Designing a minibinder against a Clostridium sporulation protein

The target is the stage 0 sporulation protein A homolog from Clostridium sp. BL8.

Target sequence: MNCIIIDDEFPAIEELSYFINNYSSIIIIEKFDDSIKALQFVQNNSVDIIFLDINMPKLDGMTFSRVINTLKSKPLIVFISAYREHALEAFEVSAFDYILKPYPEDRIIATLKKLENSNYINK

Starting binder sequence: SSKEEQLLFFIGVLQILAAEGELSEELVDRLKRNFEKFKDYLEEEAYEELMRDFDYIKRNLKDPGKVERALEKMIEAMEEFIERRRAQ

All structures and binding effects here are computed, and would need experiments to confirm them.

Q: Binder R30 lies against target L88 and forms a salt bridge with target E92. Which is predicted to bind more tightly, the starting design or a mutant with R to Y at position 30?

A: The starting design, by far. The mutant cannot be placed reliably on the target, possibly because tyrosine lacks the positive charge that pairs with E92.

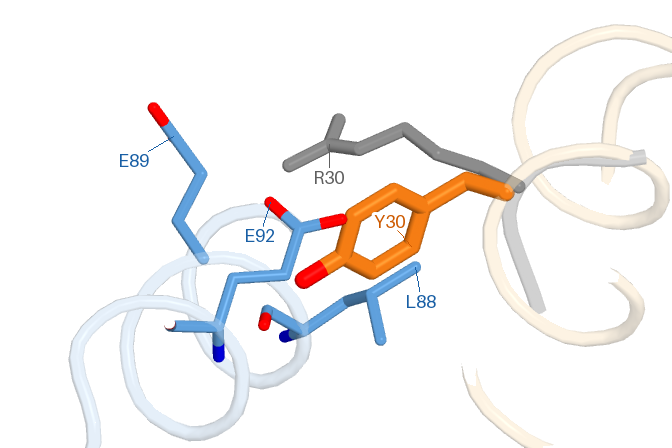
R to Y at position 30, with the old side chain gray, the new one orange, and target L88, E89 and E92 blue. These views use one predicted model apiece and draw its polar contacts as dashes; a bond that most other predictions lack is treated as absent in the text.

Q: Binder F9 nestles among target A90, F91, A95, F96, D97 and Y98. Is F to A at position 9 expected to hurt the interaction?

A: Yes, predicted binding weakens. A9 reaches only target F91, and new contacts elsewhere do not compensate. A methyl group seems too small for this largely hydrophobic patch.

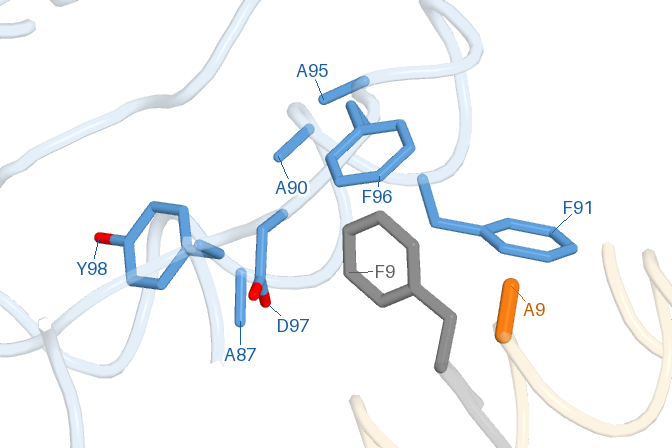
F to A at position 9, beside target F91, F96 and Y98.

Q: Is a mutant with F to L at position 9, facing that same patch, expected to bind less or more avidly than the starting design?

A: Less avidly, by prediction. L9 touches only target F91 and D97. Hydrophobicity alone appears insufficient, as the branched leucine covers less of the patch than the ring.

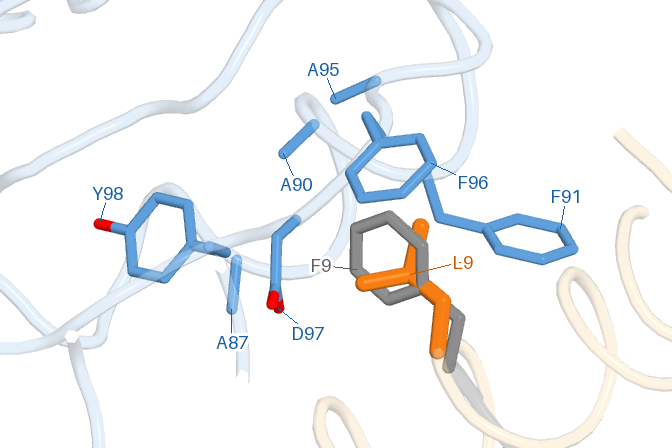
F to L at position 9, beside target A90, F91 and D97.

Q: Binder E20 pairs with target R84, binder L27 grazes target L88, and binder R30 pairs with target E92. How does a mutant with E to A at position 20, L to A at position 27 and R to D at position 30 compare with the starting design?

A: Its predicted binding is far weaker, with no dependable bound arrangement. Removing the salt bridges and putting an acid near E92 could explain this, though the individual effects cannot be separated.

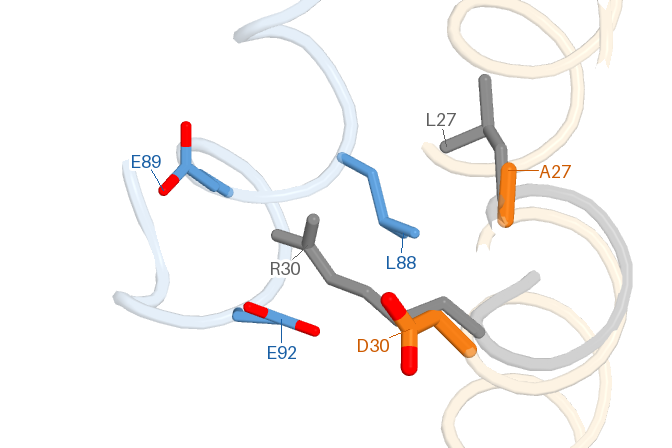
R to D at position 30 and L to A at position 27, with target L88, E89 and E92.

Q: Is E to Y at position 20, replacing the acid that pairs with target R84, likely to hurt?

A: Yes, it is expected to. Y20 still rests against R84 but forms no salt bridge, suggesting that a negative charge near this arginine matters.

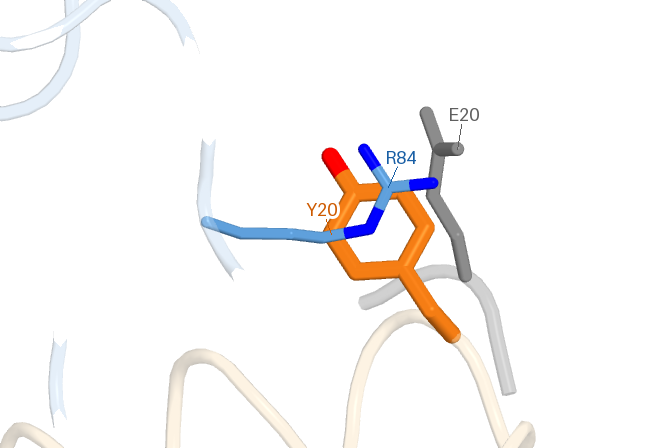
E to Y at position 20, beside target R84.

Q: Binder F10 leans on target F91. With F to I at position 10, is predicted binding less or more avid?

A: Less avid, as modelled. I10 still meets F91, while binder I16 trades target Y98 for L100. An aromatic partner may suit F91 better, but the contacts leave the cause unclear.

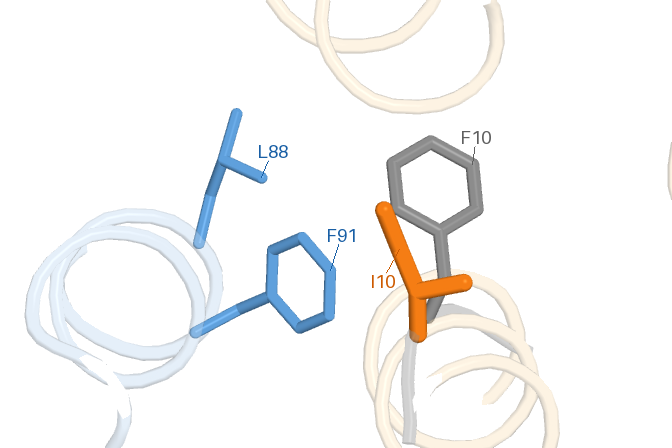
F to I at position 10, beside target L88 and F91.

Q: Binder V13 sits against target A87 and L88, binder L17 brushes target R84 and E85, and binder F38 meets target F91. Which is expected to bind more tightly, the starting design or a mutant with V to F at position 13, L to A at position 17 and F to L at position 38?

A: The starting design, by a wide predicted margin. The mutant finds no convincing placement. Crowding at position 13 is plausible, but any of the mutations could contribute.

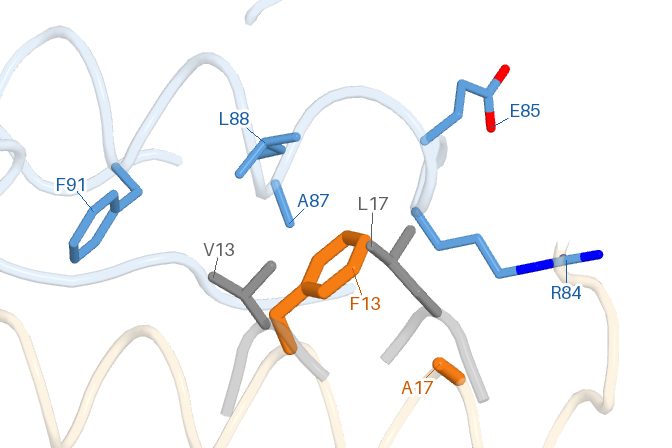
V to F at position 13 and L to A at position 17, with target R84, A87 and L88.

Q: Binder F9 covers the patch around target F91, binder N34 touches target L88 and F91 and hydrogen-bonds to target E92, and binder E76 makes no lasting contact. Would F to M at position 9, N to S at position 34 and E to K at position 76 hurt?

A: No, predicted binding stays about the same, and the starting design is retained. M9 touches target A90, F91, A95 and D97, S34 keeps only F91, and K76 stays free. Flexible methionine may be a workable substitute for the ring.

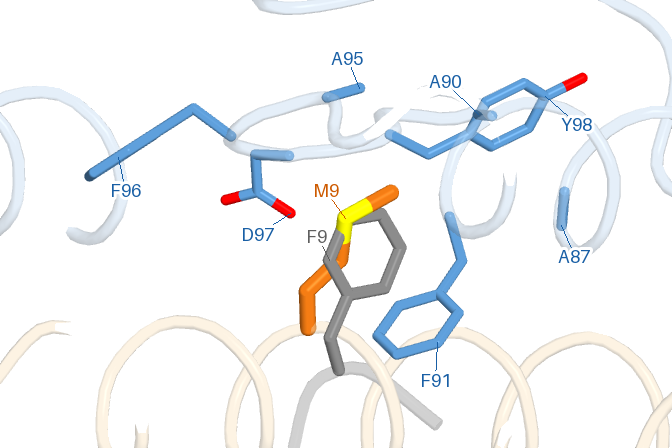
F to M at position 9, beside target A90, F91, A95 and D97.

Q: Binder G12 has no stable partner, while binder K37, like F9, touches target F91. Is a mutant with F to M at position 9, G to V at position 12 and K to E at position 37 expected to bind less or more avidly?

A: More avidly, by prediction, so all three mutations enter the best design so far. M9 meets target A90, F91, D97 and Y98, V12 reaches Y98, and E37 only skims F91. Binder E5 gains target F96 and a hydrogen bond to S118. Valine may add packing and steady the first helix, though its contribution is not isolated.

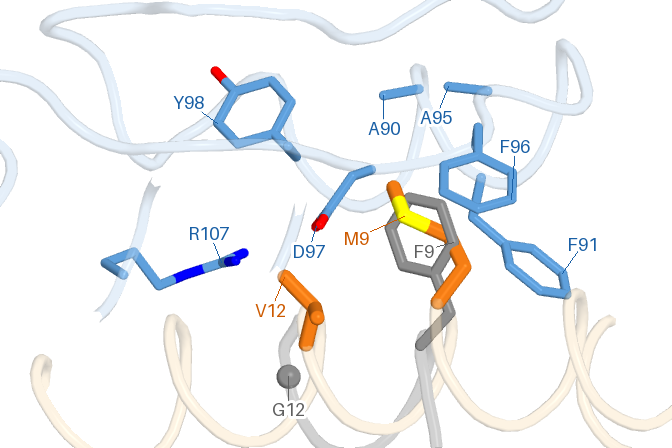
F to M at position 9 and G to V at position 12, with target F91, D97 and Y98.

Q: Binder A19 hardly reaches target R84. Which is computed to bind more tightly, the best design so far or a mutant with A to E at position 19?

A: The prediction favors the mutant, and the mutation is kept. E19 forms a salt bridge with R84, probably because glutamate supplies both reach and opposite charge.

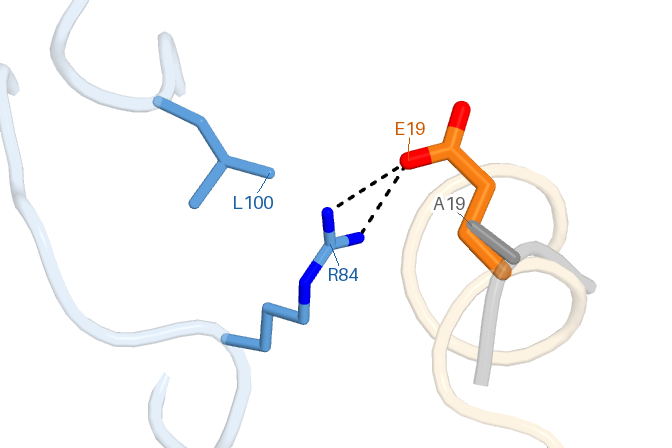
A to E at position 19, beside target R84 and L100.

Q: Binder I16 touches target R84, A87, Y98 and L100, binder N34 hydrogen-bonds to target E92, and binder E37 skims target F91. Would I to V at position 16, N to E at position 34 and E to K at position 37 hurt?

A: Yes, predicted binding falls sharply. V16 keeps the same partners, K37 has no lasting contact, and E34 puts a negative charge beside E92 in place of the hydrogen bond. Repulsion is a reasonable suspect, though binder E5 also loses its contacts and the mutations are tested together.

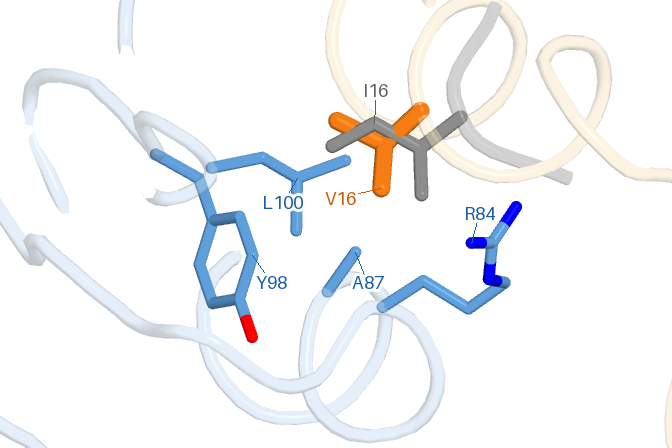
I to V at position 16, beside target R84, A87, Y98 and L100.

Q: Binder S1, at the tip of the chain, has no steady partner. With S to P at position 1, is predicted binding less or more avid?

A: More avid, as computed, and this mutation is carried forward too. P1 settles against target F96, where its nonpolar ring probably suits the aromatic surface better than serine does.

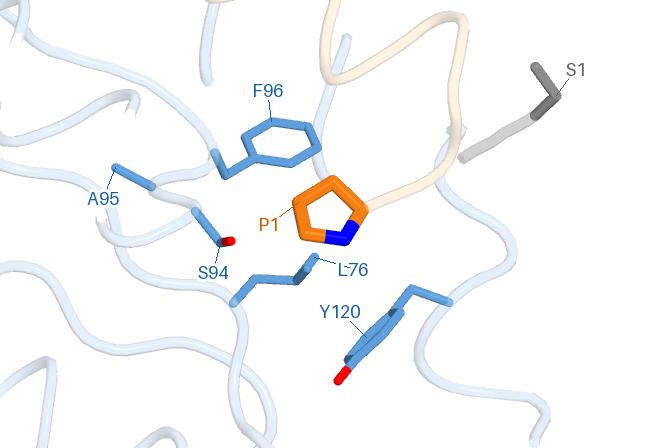
S to P at position 1, beside target L76, F96 and Y120.

Q: Binder V12 rests on target Y98. Which is expected to bind more tightly, the best design so far or a mutant with V to L at position 12?

A: The prediction strongly favors the best design so far. L12 still touches Y98, but binder E5 loses target F96 and S118, and binder M9 loses target A95. The longer side chain may nudge the helix out of place.

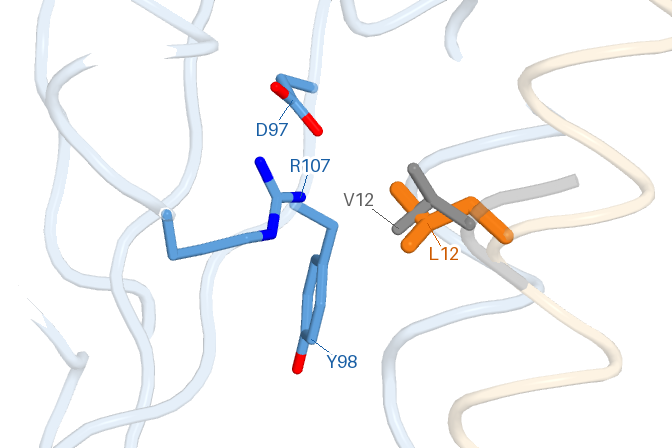
V to L at position 12, beside target D97, Y98 and R107.

Q: Binder M9 covers the patch around target F91, binder E20 lies against target R84, and binder R30 pairs with target E92. Would M to I at position 9, E to D at position 20 and R to E at position 30 hurt?

A: Yes, a large loss is predicted, and no trustworthy complex emerges. Charge reversal beside E92 fits the other losses involving position 30, although branching at 9 or a shorter acid at 20 may contribute.

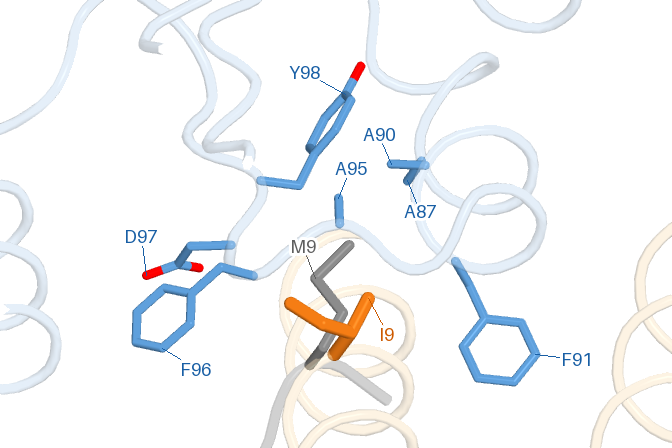
M to I at position 9, beside target F91, F96 and Y98.

Q: Binder E5 touches target F96 and hydrogen-bonds to target S118. Is a mutant with E to R at position 5 expected to bind less or more avidly?

A: Less avidly, by prediction. R5 keeps F96 and reaches target Y120, which apparently does not make up for the lost hydrogen bond.

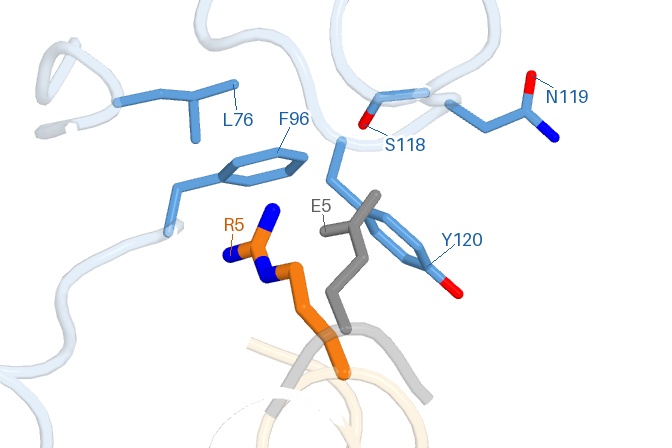
E to R at position 5, beside target F96, S118 and Y120.

Q: Binder L31 presses against target L88. Which is predicted to bind more tightly, the best design so far or a mutant with L to F at position 31?

A: The best design so far, by a large computed margin. The mutant has no reliable position on the target, perhaps because the bulkier ring does not fit where the second helix meets L88.

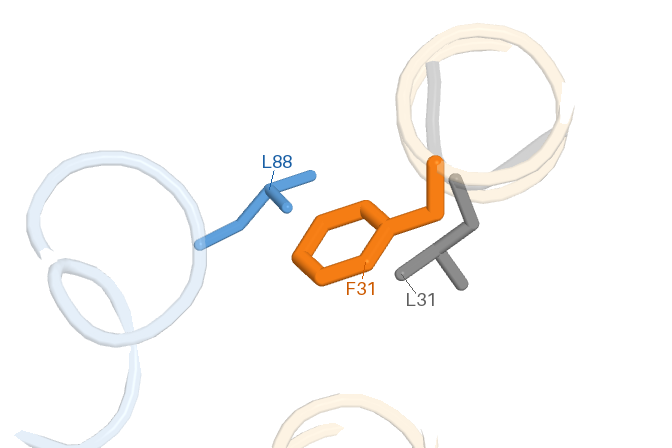
L to F at position 31, beside target L88.

The best design overall is: PSKEEQLLMFIVVLQILAEEGELSEELVDRLKRNFEEFKDYLEEEAYEELMRDFDYIKRNLKDPGKVERALEKMIEAMEEFIERRRAQ

It carries P1, M9, V12, E19 and E37, has a confidently modelled interface, and is predicted to bind far better than the starting design.

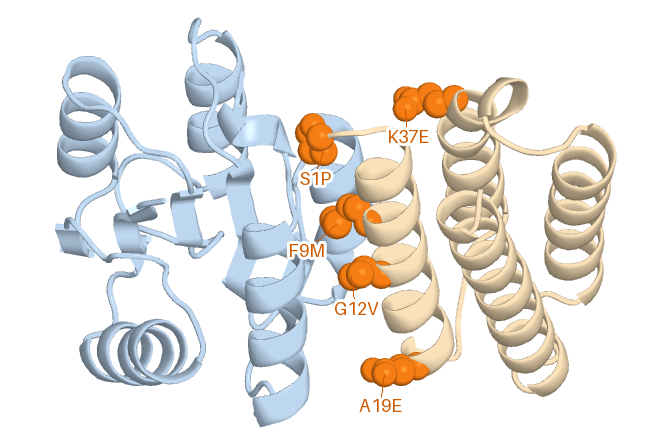
The final complex, with the target pale blue, the binder pale orange and the mutated side chains as orange spheres.

The predictions favor a fitted hydrophobic face against target L88, F91, F96 and Y98. On the binder, that means proline at 1, methionine or phenylalanine at 9, phenylalanine at 10, valine at 12 and leucine at 31, supported by V13, I16 and F38. Around this face they favor complementary polar groups: glutamates at 19 and 20 by target R84, arginine at 30 and a neutral polar residue at 34 by target E92, and glutamate at 5 for target S118.

They argue against alanine or leucine at 9, isoleucine at 10, extra bulk at 12 or 31, arginine at 5, and replacing binder R30. Acids near target E92 and a ring at 13 also look unfavorable, though that evidence comes only from combined mutations.